Designing a minibinder against a PadR-family transcription regulator

A tryptophan on a β-strand marks this site, with tyrosines and arginines nearby and a loop carrying phenylalanine and proline. It belongs to a PadR N-terminal domain-containing transcription regulator from Peptococcaceae. The structures here were all modelled, and the binding outcomes are predictions drawn from them rather than measurements.

Target sequence: MCKGKSEHTNEGSASVPLEKLTQPGILLLLVKDKSHGYELIQKLNQVEYIDGELEAATVYRTLRRMEQDGLIESRWEHGEFGPARRQYEITDYGRETLKHWAGGLKSRMKQIETFLENYYGLMD

Starting binder, 84 residues: SEIEENVDDLADGTEEVSNKAYEAYKKGKKADSEMFEKMLAKKLTELLKKMPEKNRKEALERLAERMKKQMGESVSNMIKALIQ

In silico complex, binder last:
Amino acid sequence: MCKGKSEHTNEGSASVPLEKLTQPGILLLLVKDKSHGYELIQKLNQVEYIDGELEAATVYRTLRRMEQDGLIESRWEHGEFGPARRQYEITDYGRETLKHWAGGLKSRMKQIETFLENYYGLMD
Amino acid sequence: SEIEENVDDLADGTEEVSNKAYEAYKKGKKADSEMFEKMLAKKLTELLKKMPEKNRKEALERLAERMKKQMGESVSNMIKALIQ
Repeated sequence: MCKGKSEHTNEGSASVPLEKLTQPGILLLLVKDKSHGYELIQKLNQVEYIDGELEAATVYRTLRRMEQDGLIESRWEHGEFGPARRQYEITDYGRETLKHWAGGLKSRMKQIETFLENYYGLMD
Repeated sequence: SEIEENVDDLADGTEEVSNKAYEAYKKGKKADSEMFEKMLAKKLTELLKKMPEKNRKEALERLAERMKKQMGESVSNMIKALIQ
């Protein structure tokens, strides 16, 4: 009775580590609307395709790298209350990169699907 | 460089504190400047302990200059207060 999915990372997303889904996840969230780091951290820790819990320091470091790579940009917003907060927005290059990553993930999903169909077809 | 990485870590911490202070304000309207200053000092002090002592003053000076442009003079002055 071993029908359950493996709990190990080497099965999920065809060996895609958590950090590789973090950047696509950030871009996907920013496609919907610009956002602050706190909101991104909260939302990333709620999505099902990211295993485990991301620490704030890891997310902020990732955002800095993504901005250096031109995938996102940020600006400090001055509100009516409190200190300014940094707001992030996806770039055109980020949108194209996300599209490429999504295509790659879709391809990998089909490869996994084919393998499982063959396996289960033999077990019938 | 090592110094740039140190400043980047401090800047990330400053951003984290600004977000947390805003969230506290939304929850209970207790996010006054004194609370933010205490939170910032605590966070930056934690991060400073993780870097070489020889880098701490320069990293704070660079952070203060960066934050002056990004967050304003008040925040920059809070950071400078840690240099002594």

The binder laid its first helix across the site, supported by the second and third. Each mutant was made from the best design so far and compared with it.

1. With D12S applied, predicted binding was reduced. Asp12, in the binder's first helix, had rested against the target's Tyr60 and formed a salt bridge with its Arg64. Serine offered only a hydrogen bond to Arg64. The binder's Asp8 gained a backbone hydrogen bond with that arginine, apparently too little to replace the lost charge and packing.

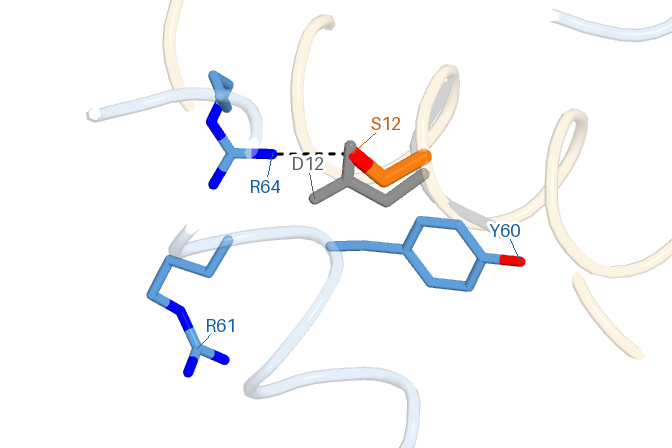
D12S beside the target's Tyr60, Arg61 and Arg64, with the old side chain gray, the new one orange and target residues blue. Here and below, any dashes link polar atoms that lie close in one sampled model; the text goes by what most predictions agree on, which may be fewer bonds.

2. For S18D, predicted affinity fell far below that of the starting design. Ser18, in the first helix, had touched the target's Pro83 and hydrogen-bonded to the backbone of its Ala84. The mutant could not be placed reliably on the target. A larger, charged group probably suited this close approach to the backbone poorly.

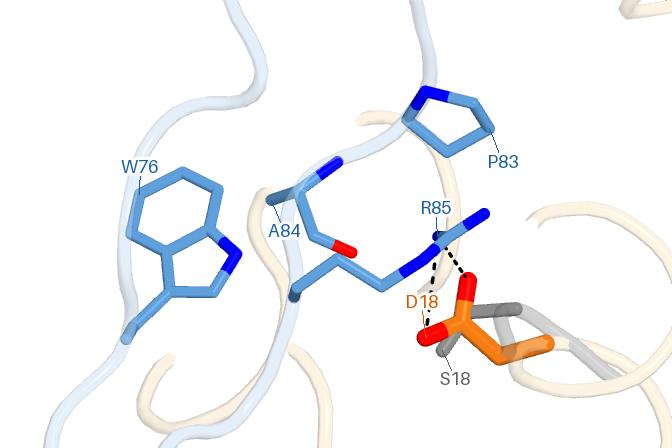
S18D near the target's Trp76, Pro83, Ala84 and Arg85.

3. Introducing D9Y/M67W sharply lowered the computed affinity. The binder's Asp9, in the first helix, had only grazed the target's Arg64, as had Met67, in the third, the target's Trp76. No dependable complex emerged. Such faint contacts do not explain the drop, and either bulky ring could have been responsible.

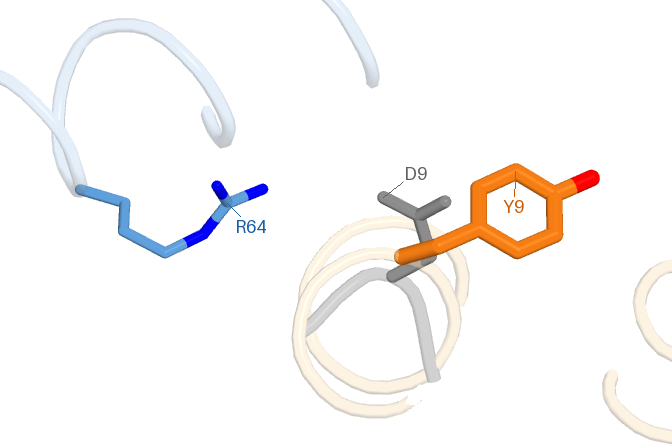
D9Y, laid onto the earlier design's pose, with the target's Arg64.

4. With Y22L in place, binding was expected to be much weaker. Tyr22, in the binder's first helix, had lain against the target's Arg85, and the leucine version found no convincing pose. An aromatic face can stack with arginine's flat, charged end in a way leucine cannot, which may account for the loss.

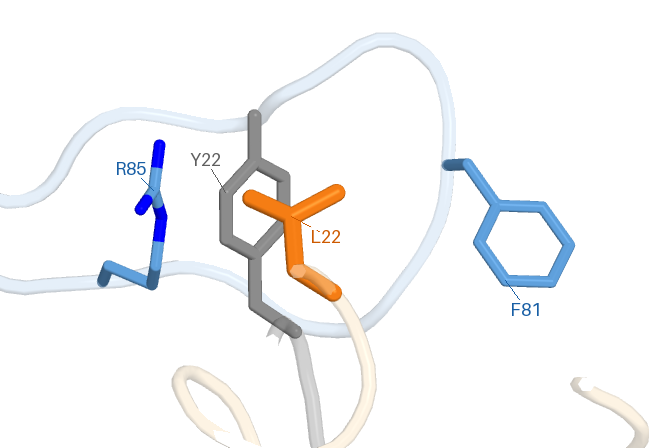
Y22L with the target's Phe81 and Arg85.

5. The E15K mutant had greatly diminished affinity in the prediction. Glu15, in the binder's first helix, had nestled among the target's Tyr60, Trp76, Arg86 and Tyr88, forming a salt bridge with Arg86 and a hydrogen bond with Tyr88. Lysine left the binding arrangement uncertain, presumably because it brought a positive charge to a spot organized around a negative one.

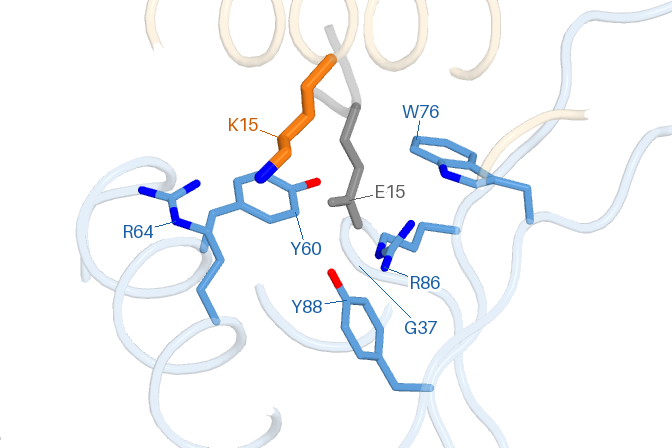
E15K among the target's Tyr60, Trp76, Arg86 and Tyr88.

6. Introducing D12F cut the modelled affinity severely, and no trustworthy pose remained. Phenylalanine could not reproduce the salt bridge from the binder's Asp12 to the target's Arg64, and it may have crowded the target's Tyr60. Together with the serine result, this suggested that position 12 needed its compact acid.

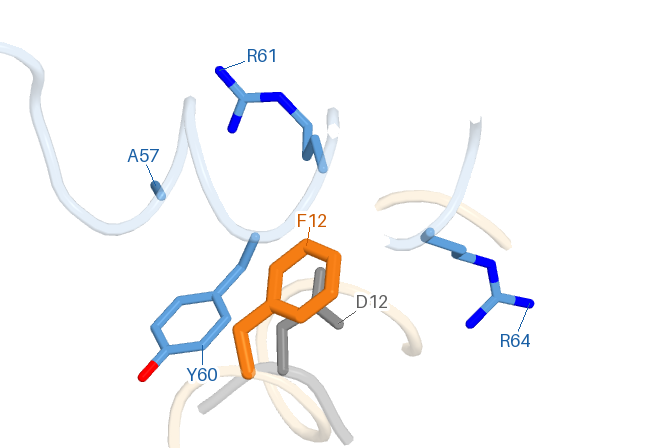
D12F near the target's Tyr60, Arg61 and Arg64.

7. With D8V/Q70T applied, binding was predicted to weaken. Asp8, in the binder's first helix, had paired with the target's Arg64. Gln70, in the third, had leaned on and hydrogen-bonded to the target's Trp76, with a backbone hydrogen bond to its His78. Valine lacks the charge and threonine the reach, but with both changed and the pose uncertain, neither could be singled out.

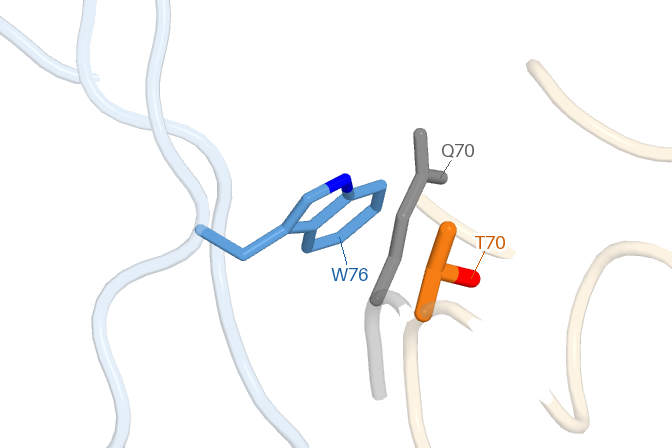
Q70T beside the target's Trp76.

8. For E23D, computed affinity slipped below that of the starting design. Position 23, in the binder's first helix, touched the target's Tyr38 both before and after, so the contacts gave no clear explanation. Perhaps the shorter side chain covered less of the ring.

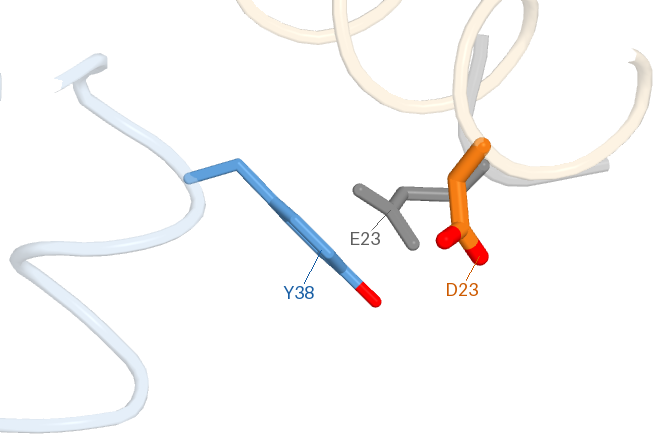
E23D beside the target's Tyr38.

9. Introducing Y22Q/E23R lowered the predicted affinity steeply and left no credible complex. The binder gave up both the ring that had met the target's Arg85 and the glutamate beside its Tyr38. The result fitted the earlier loss on replacing Tyr22, although the new arginine may also have contributed.

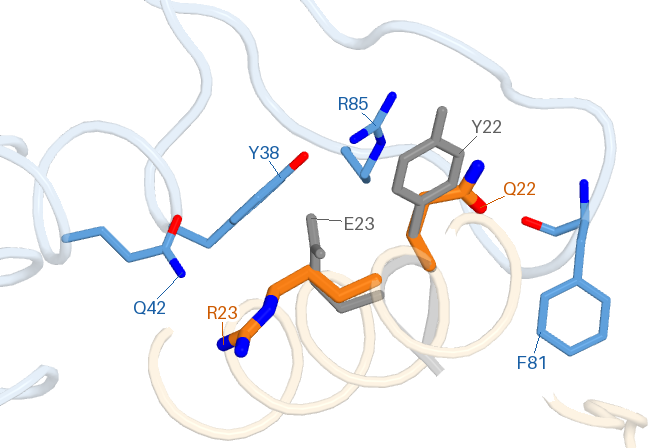
Y22Q/E23R with the target's Tyr38, Gln42, Phe81 and Arg85.

10. With A21L applied, predicted binding was enhanced. Ala21, in the binder's first helix, had made no lasting contact, whereas leucine reached Phe81 and Pro83 in the target's loop. The binder's Met71 also picked up Pro83, while its Ser18 stopped packing there. Covering this greasy loop with a hydrophobic side chain probably supplied the gain, and A21L was carried forward.

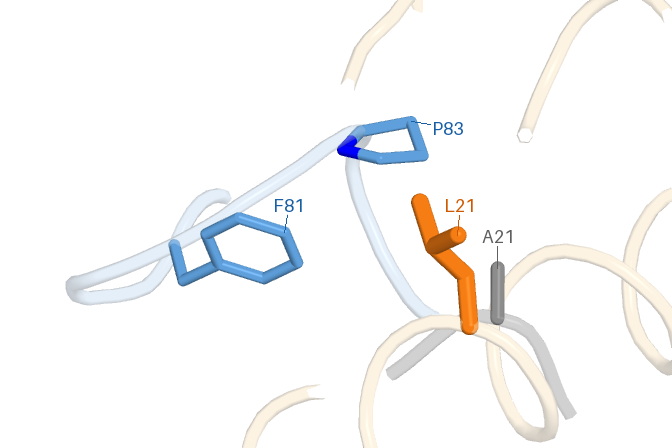
A21L with the target's Phe81 and Pro83.

11. The E23Y/A81K mutant retained about the same predicted affinity as the best design so far. Like the glutamate before it, the binder's Tyr23 lay against the target's Tyr38, and it added a hydrogen bond to the target's Glu39. The binder's Tyr25 also met the target's Glu80. Binder position 81, in the fourth helix, made no steady contact in either form. The added contacts brought no evident net benefit, and the pair was not kept.

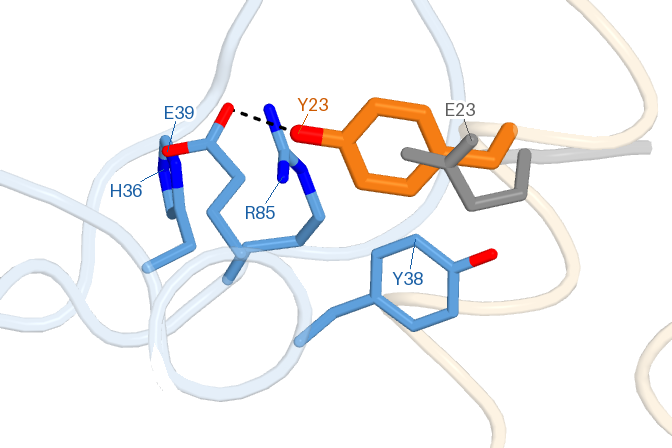
E23Y near the target's Tyr38 and Glu39.

12. Introducing D8M/E23Y raised the computed affinity. The binder's Met8 still rested on the target's Arg64 without the old salt bridge, while the binder's Glu5 formed one instead. Tyr23 lay against the target's Tyr38, now joined by the binder's Lys20, and the binder's Tyr22 hydrogen-bonded to the target's Glu80. The previous mutant hinted that E23Y was not enough by itself, but neither mutation was tested alone. Both were carried forward.

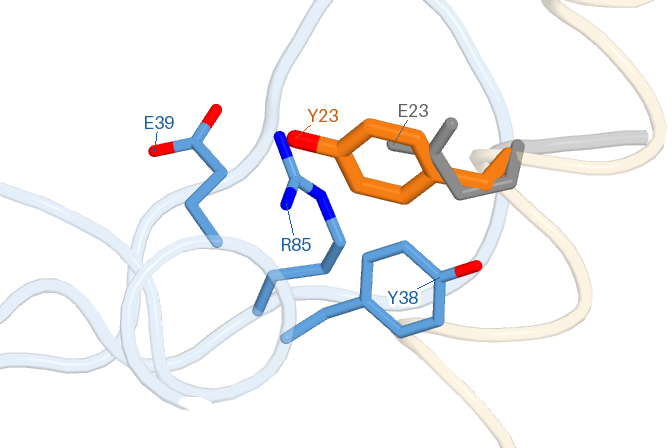
E23Y with the target's Tyr38, Glu39 and Arg85.

13. With L21N/Y22R in place, binding was expected to be greatly reduced. The binder's Leu21 and Tyr22 had both covered the target's Phe81, with Tyr22 also engaging its Arg85 and Glu80. No reliable pose was found. The pair removed hydrophobic cover and put a positive charge near Arg85, and either could have hurt.

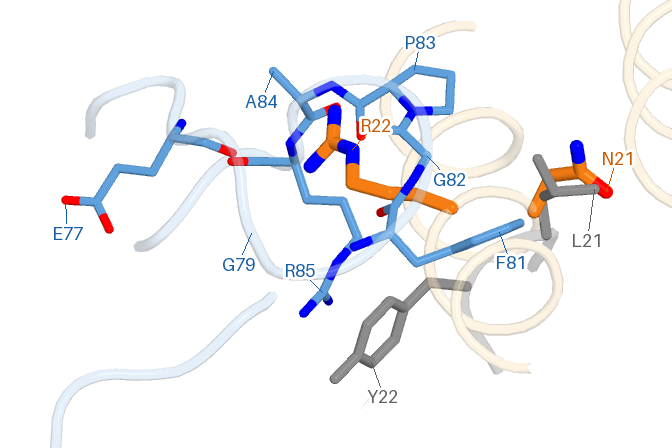
L21N/Y22R, laid onto the earlier design's pose, near the target's Phe81, Pro83 and Arg85.

14. For K20L, modelled affinity dropped far below the best design so far. Lys20, in the binder's first helix, had lain along the target's Tyr38, which leucine scarcely reached. Contacts shifted elsewhere too: the binder's Leu21 traded the target's Phe81 for Pro83, and its Tyr22 and Tyr25 lost the target's Glu80. Lysine's long chain and positive tip may have suited the ring and helped hold the helix in place.

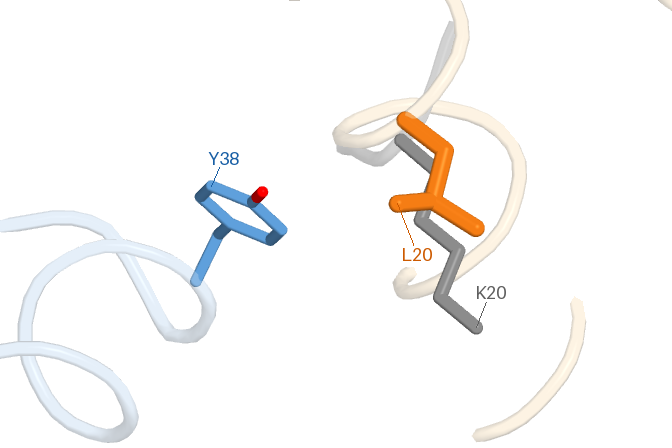
K20L beside the target's Tyr38.

15. Introducing N19Q lowered the predicted affinity by a wide margin. Asn19, in the binder's first helix, had touched the target's Tyr38 and hydrogen-bonded to its Tyr60 and Arg85. Glutamine lost those hydrogen bonds and instead bonded to the target's backbone at Gly37, Tyr38 and Arg86. Meanwhile the binder's Glu5 and Asp9 lost salt bridges to the target's Arg64, and its Glu15 came away from Tyr60. The extra length seemed to buy local contacts by displacing the helix.

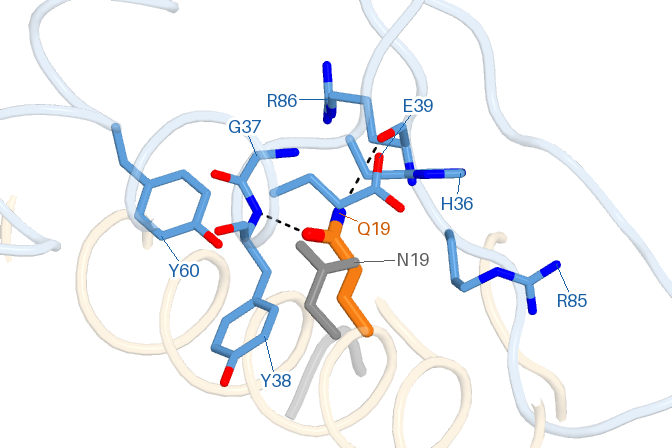
N19Q among the target's Gly37, Tyr38, Tyr60, Arg85 and Arg86.

16. With N19D applied, predicted binding was enhanced. The binder's Asp19 kept asparagine's contact with the target's Tyr38 and its hydrogen bond to Tyr60. It also bonded to the Tyr38 backbone and formed a salt bridge with Arg85, while the binder's Glu16 gained contact with the target's Ala56. Unlike glutamine, aspartate added a complementary charge without added length, which likely explained the difference. N19D was kept.

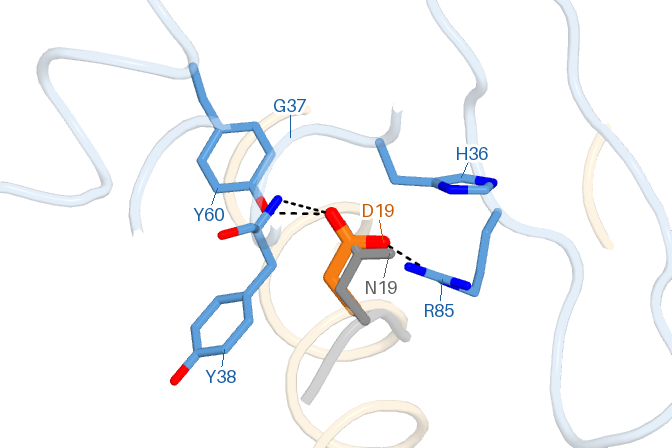
N19D among the target's Tyr38, Tyr60 and Arg85.

The best design overall carried D8M/N19D/A21L/E23Y. Its predicted binding was far better than at the start, and its interface was modelled with confidence.

Final binder: SEIEENVMDLADGTEEVSDKLYYAYKKGKKADSEMFEKMLAKKLTELLKKMPEKNRKEALERLAERMKKQMGESVSNMIKALIQ

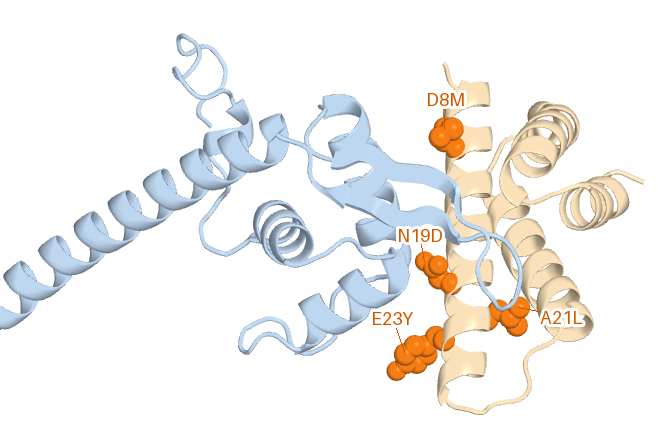
The final complex, with the target pale blue, the binder pale orange and the side chains that differ from the start as orange spheres.

For this target, the predictions favor a first helix that meets arginines with well-placed acids: binder Asp12 for the target's Arg64, Glu15 for Arg86 and Tyr88, and Asp19 for Arg85 and Tyr60. They also favor a small serine at binder position 18 against the target's backbone, leucine at 21 on its Phe81, tyrosine at 22 on its Phe81 and Arg85, and lysine at 20 along its Tyr38. Met8 and Tyr23 were favored as a pair. The binder's Met67, Gln70 and Met71 covered the target's Trp76, though their individual value was not established.

The changes to avoid, by the same predictions, are removing the acid at binder position 12, reversing the charge at 15, putting aspartate at 18 or 23, lengthening 19, swapping lysine for leucine at 20 and giving up the ring at 22.